The starting design was a 63-residue minibinder of three helices, set against V-type proton ATPase subunit E from Synergistota. All structures and binding outcomes described here were predicted by computation, and none came from an experiment.

Target sequence: MSLAEIQRKIISDAEQEAAVLLEKAKSQAAVISGEADAEIAKIEAHYAAQFSKEEPEIYRRREIVSDLDIKKILLGGKYALINRAFSGALDRLANLPKEEYLGFAEKLLDRVVESGSEEVRVSPSERYITEEWLAGYNQKRGKMLTLSADRADIAGGFILQSGDIQTNCSWDMLLRWVRDDIEADVAQRLFSE

Starting design: SEEEDVKLFISTLVKLFKKRMNAIGEPSGLTPKELLQRILASALSDLGMTDEEFVAMMAKWMQ

Structure prediction before any mutation:
């Protein structure tokens, strides 16, 4: 065995070890991703089902948020600032750069598509989730999604329709969840002290 | 100023939304509450905001 053959074996072994470490890291990332993905899909499926059926739980959650908003109005005009911030944030999310916008849409579709033949509903002003983009998603994932002629009153994202079940993946709904989670976290901190 | 406060809260909401979306497909081993707290801490750090400053901002607007 020549010196050059020994050197090539050392390099090859190091490359193989790096490949093993990379695959291990990918496997660990997939496990974490699976847990987060499952939780998001469960939350979104829950809201889509309740929205579609006018579930009393959805009404009660809106009522609780409405009570908090009423108290803020009674304490002064500062709820106007929160509402402005929500509207401003929603506008920024609706106008995300195309690649980032579609990257989030792709992640959401990967989480919520089940049959593979669902209808995707979007805003009348939707610019990025097009028939052409959806055809590319279908080809890459082996799906048969269709872009619905029925539009949705949303700023961005989509609503997925499968029979009687709607899964709301709009920026509007998802941002409201972020706002609600923040408000709950702050309230818990204030009362826990 | 009021406009600076609104801009800061807009930035906070957008950053939290993006971090939650980026967490889709990333394994964590965390409960949903732990993941929220991790994401919130990361967003506040990116904005240069302490926990105390965040709570003060929210309490000011929740009054």
């Amino acid at each position: 065995m020549s010196l050059a053959e020994i050197q090539r074996k050392i390099i090859s072994d190091a490359e193989q070890e790096a490949a093993v470490l990379l695959e291990k890291a990918k496997s660990q990332a997939a496990v974490i991703s699976g847990e987060a993905d499952a939780e998001i899909a469960k939350i979104e499926a829950h809201y889509a089902a309740q929205f579609s059926k006018e579930e009393p739980e959805i009404y009660r959650r809106r009522e609780i948020v409405s009570d908090l908003d009423i108290k803020k109005i009674l304490l002064g005009g500062k709820y106007a600032l929160i509402n402005r911030a929500f509207s401003g944030a929603l506008d920024r999310l609706a106008n995300l750069p195309k690649e980032e916008y579609l990257g989030f849409a792709e992640k959401l579709l990967d989480r919520v598509v089940e049959s593979g033949s669902e209808e995707v509903r979007v805003s009348p002003s939707e610019r990025y989730i097009t028939e052409e983009w959806l055809a590319g998603y279908n080809q890459k994932r082996g799906k048969m999604l269709t872009l619905s002629a029925d539009r949705a009153d949303i700023a961005g994202g989509f609503i997925l329709q499968s029979g009687d079940i709607q899964t709301n993946c709009s920026w509007d709904m998802l941002l409201r969840w972020v706002r609600d989670d923040i408000e709950a976290d702050v309230a818990q901190r204030l009362f826990s002290e | 100023s009021e406009e600076e406060d609104v801009k800061l809260f807009i930035s906070t909401l957008v950053k939290l939304f993006k971090k939650r979306m980026n967490a889709i497909g990333e394994p964590s081993g965390l409960t949903p509450k732990e993941l929220l707290q991790r994401i919130l801490a990361s967003a506040l750090s990116d904005l240069g905001m302490t926990d105390e400053e965040f709570v003060a901002m929210m309490a000011k607007w929740m009054q």

Helix 1 of the binder lay across a helical, largely nonpolar target surface, with salt bridges to the target's R84, E100 and D181. Helix 2 touched target D181, while helix 3 covered the target's I182, V186, R189 and L190 and reached L81 and I82.

The first mutant was E2D/I10V/I24E. In helix 1, E2 had paired with target R84, and I10 had rested on target A85, G88, A89 and R92; loop residue I24 had lain against target K107, L108 and R111. This mutant was predicted to bind far worse than the start. The binder shifted, D2 lost the salt bridge and E24 made no lasting contact, although V10 kept its partners. Losing the nonpolar loop contact may have mattered, but the mutations were not separated.

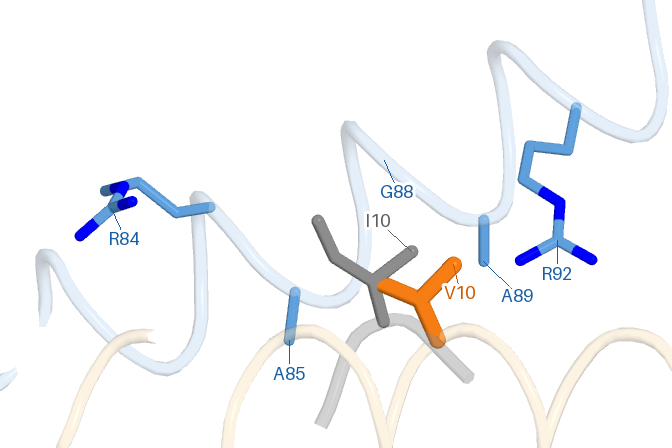
I10V, with the old side chain in gray, the new one in orange and target R84, A85, G88, A89 and R92 in blue. Each close-up shows one of several predicted models, with close polar atoms joined by dashes; the text follows the consensus of the predictions, so the two can differ.

Q63I changed the binder's last residue, which had only grazed target K78. Predicted binding was essentially unchanged, and the start remained the best design so far. Isoleucine merely brushed target L75, K78, L190 and F191, probably too loosely to matter.

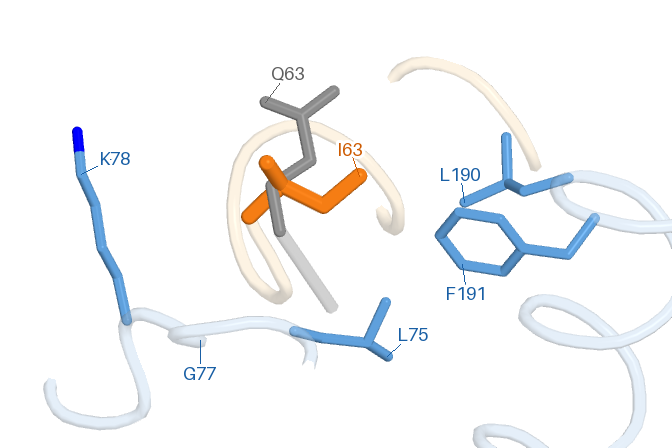
Q63I with target L75, G77, K78, L190 and F191.

L16A shortened a helix 1 side chain that had sat on target V178 and I182. With this mutation, the binder was expected to bind far worse. Alanine scarcely reached either residue and the binder shifted, suggesting that a methyl group was too little to cover this hydrophobic patch.

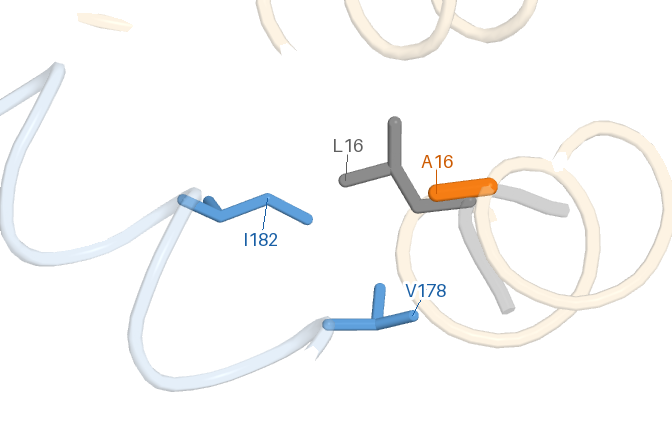
L16A near target V178 and I182, with the old binder laid onto the new pose.

I24V/D51S/V55R altered the loop isoleucine and two helix 3 residues: D51, which had paired with target R189, and V55, which had touched target R189 and L190. The mutant was predicted to bind worse, so the start was kept. V24 lost target L108, and S51 had no stable partner. R55 formed a salt bridge with target D185 but lay close to the positive R189, which may have offset that gain.

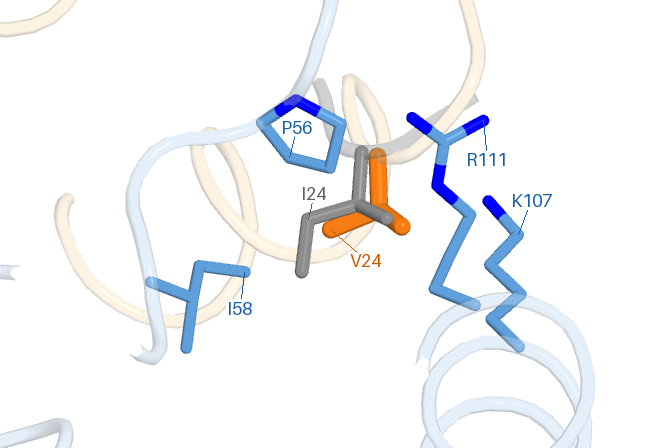
I24V with target P56, I58, K107 and R111, with the old binder laid onto the new pose.

L16V returned to the leucine over target V178 and I182. Computed binding improved, and this became the best design so far. Valine kept both contacts, while in helix 2, L40 reached target I182 and Q37 hydrogen-bonded to target D185; some contacts elsewhere, including E2's salt bridge, were lost. Valine was perhaps small enough to let helix 2 approach while still covering the patch, as alanine had not.

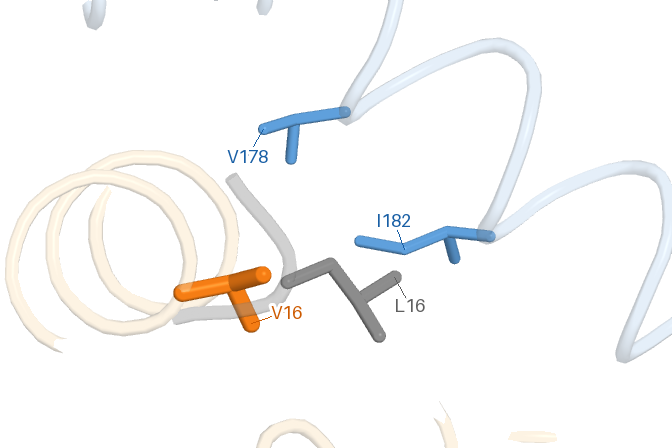
L16V with target V178 and I182.

On the L16V background, D51M replaced the helix 3 aspartate that had paired with target R189. With this change, the binder was expected to bind worse. Methionine lay against R189, and binder M62 lost target V186 and A187. Here, nonpolar contact apparently did not make up for the charge pair.

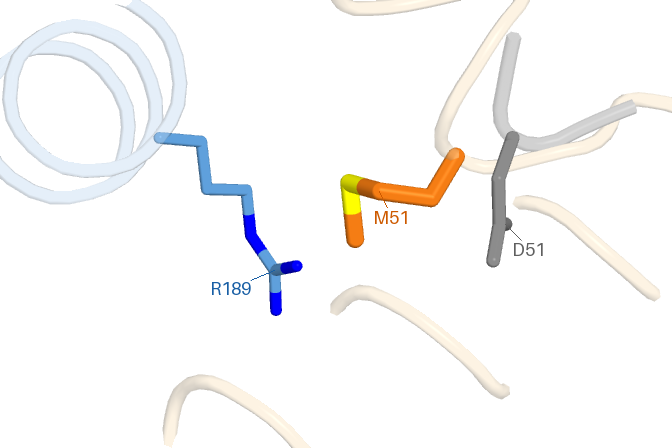
D51M beside target R189.

V6S changed a helix 1 valine that had rested on target R84 and A85. This mutant was predicted to bind worse than L16V alone. Serine only skimmed A85, and binder E3 lost its salt bridge to R84. The valine's nonpolar bulk probably helped seat this end of the helix.

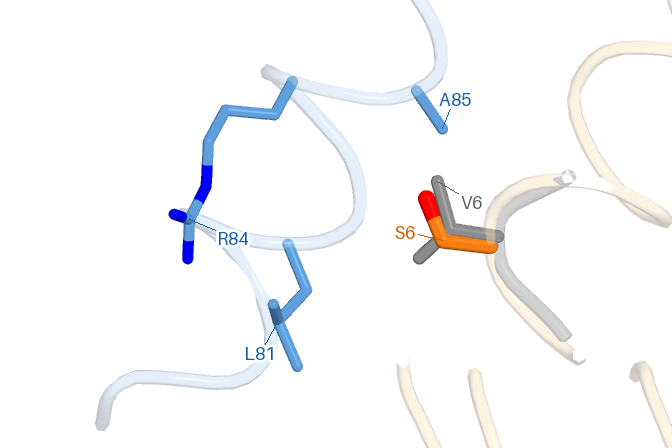
V6S with target L81, R84 and A85.

K18A removed a helix 1 lysine that had leaned on target F104 and paired with target E100. Modelled binding fell sharply, and the binder could not be placed on the target with confidence. Lysine likely suited this site by offering both a hydrocarbon stem to the ring and a positive tip to the carboxylate.

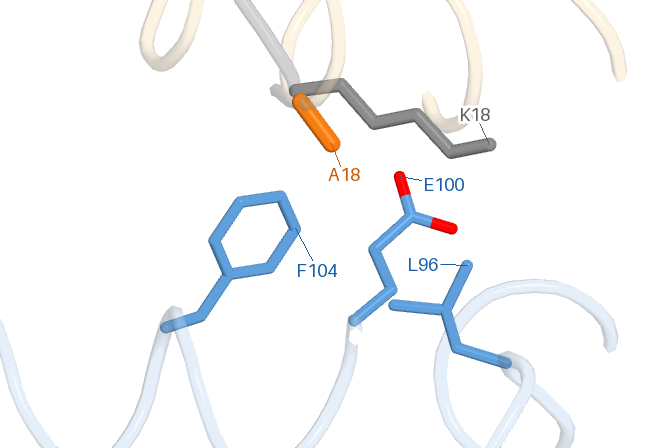
K18A laid onto the earlier design's pose, with target L96, E100 and F104.

V14P/L35A/L40I spanned helices 1 and 2. V14 had touched target A89, R92 and L93, L40 had touched target I182, and L35 had had no regular target partner. With these mutations, the binder was expected to bind far worse, leaving L16V the best design so far. No reliable placement emerged. Proline, which lacks the backbone NH needed within a helix, was the likeliest cause, though it was not tested alone.

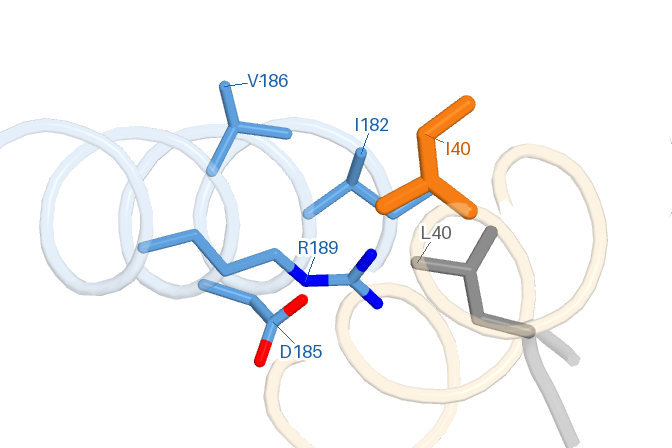
L40I laid onto the earlier design's pose, with target I182, D185, V186 and R189.

L13Y/D51M/W61Y came next. In helix 1, L13 had touched target A85, A89 and R179; in helix 3, D51 had paired with target R189, and W61 had covered target L81 and I82. The mutant was predicted to bind better, and all three mutations joined L16V in the best design so far. Y13 kept the leucine's partners and added target F86 and I182, M51 lay on R189, and Y61 retained the tryptophan's contacts. Since D51M alone had been unfavorable, the gain plausibly involved one or both tyrosines.

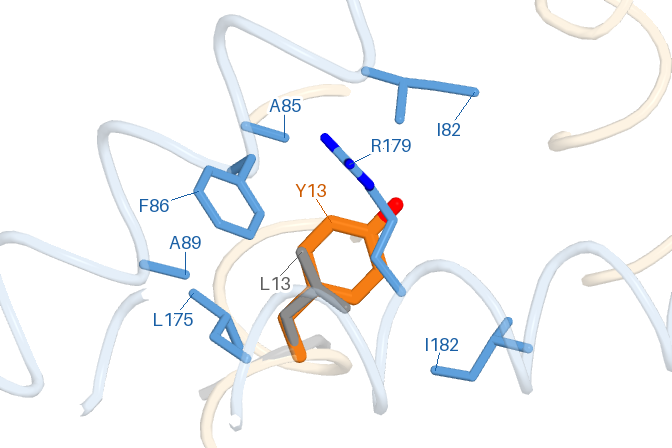
L13Y with target I82, A85, F86, A89, L175, R179 and I182.

V16G/K18H/A59Y changed the valine on target V178 and I182, the lysine on target E100 and F104, and a helix 3 alanine on target L190. Predicted binding was greatly reduced. The binder sat differently, with G16 and H18 disengaged and Y59 against target V186 and L190. The loss was consistent with the earlier alanine mutants at 16 and 18, but could not be assigned to one mutation.

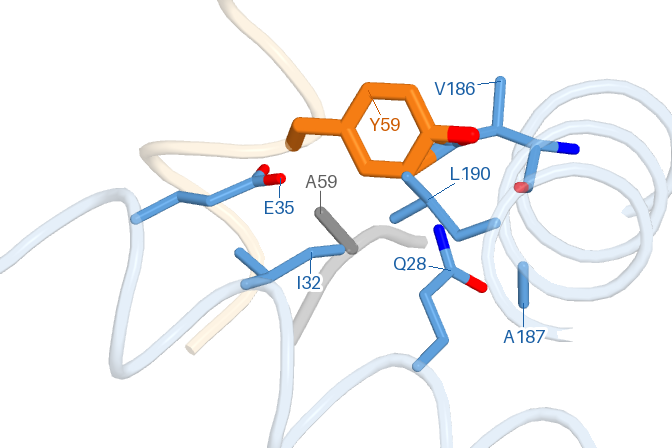
A59Y with target Q28, I32, E35, V186, A187 and L190, with the old binder laid onto the new pose.

Y13Q replaced the ring lying between target A85, F86 and A89 and target R179 and I182. With glutamine there, the binder was expected to bind far worse. It adopted another pose, in which Q13 had no persistent contact. A flexible polar side chain presumably could not supply the hydrophobic surface that leucine or tyrosine had.

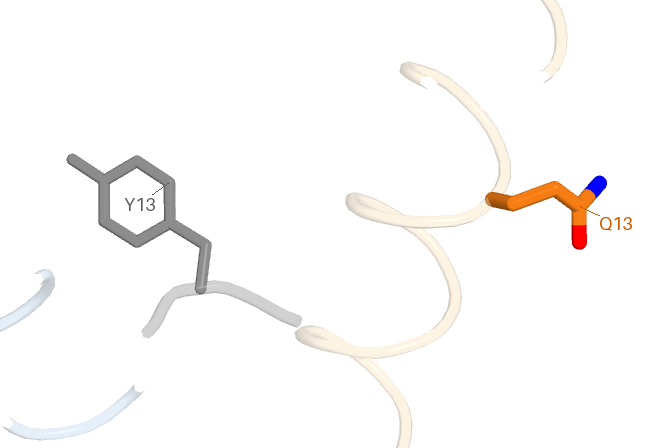
Y13Q, with the old binder laid onto the new pose and no target residue close enough to draw.

Y61W restored the original residue where tyrosine had covered target L81 and I82. This mutant was predicted to bind far worse, so Y61 stayed. The binder lay differently, with W61 on target K78. Tryptophan had fitted in earlier designs, so the preference for tyrosine may have depended on Y13 or M51; the contacts did not explain it.

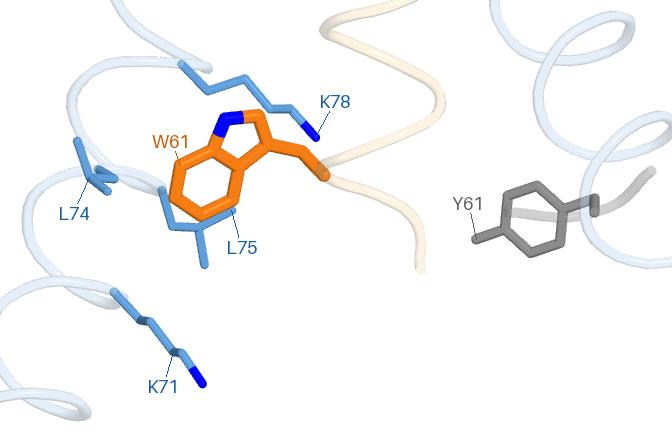
Y61W with target K71, L74, L75 and K78, with the old binder laid onto the new pose.

I10V, now alone, trimmed the helix 1 residue over target A85, G88, A89 and R92. Computed binding stayed about the same, and I10 was retained. Valine made the same contacts, suggesting that the extra carbon was dispensable and that the first mutant had suffered mainly from E2D, I24E or both.

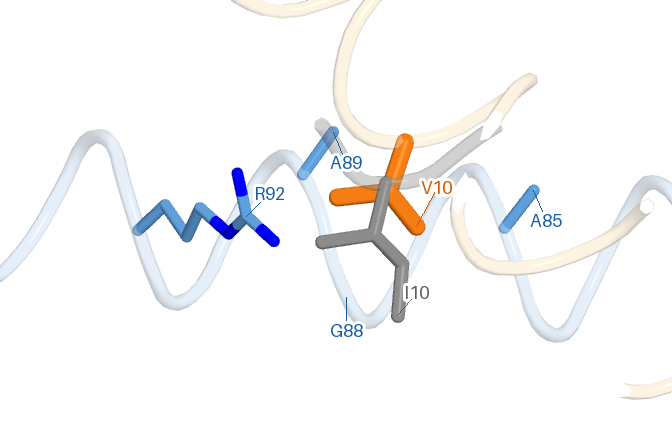
I10V with target A85, G88, A89 and R92.

R20H/L30Y/P32Y changed a helix 1 arginine that had touched target V178 and paired with target D181, plus a loop leucine and a helix 2 proline that had not engaged the target. With these mutations, the binder was expected to bind worse, and they were not kept. H20 lost the salt bridge and hardly reached V178, while Y30 remained unengaged. Y32 hydrogen-bonded to D181, perhaps a poor substitute for the charge pair.

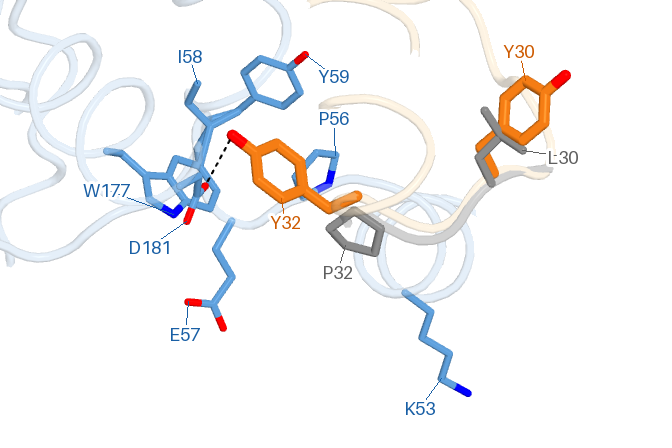
P32Y and L30Y with target K53, P56, E57, I58, Y59, W177 and D181.

The best design overall carried L13Y/L16V/D51M/W61Y and was predicted to bind far better than the start.

Final design: SEEEDVKLFISTYVKVFKKRMNAIGEPSGLTPKELLQRILASALSDLGMTMEEFVAMMAKYMQ

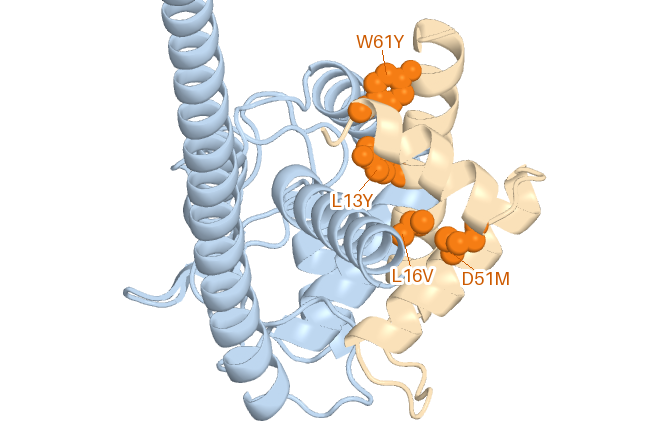
The whole final complex, with the target in pale blue, the binder in pale orange and the side chains of L13Y/L16V/D51M/W61Y as orange spheres.

Against this target, the predictions favored a hydrophobic face on binder helix 1: valine at 6, isoleucine or valine at 10, tyrosine at 13 reaching target F86 and I182, and a compact valine at 16 over target V178 and I182. Binder V14, F17 and M21 completed that face, though none was varied alone. Beside it, the predictions favored lysine at 18 opposite target E100 and, less certainly, arginine at 20 opposite target D181 and isoleucine at 24. On helix 3 they favored a nonpolar surface toward target V186 and L190 and, in the final background, tyrosine at 61; methionine at 51 showed no benefit of its own. They argued against very small side chains at 16 or 18, serine at 6, glutamine at 13 and, probably, proline within helix 1.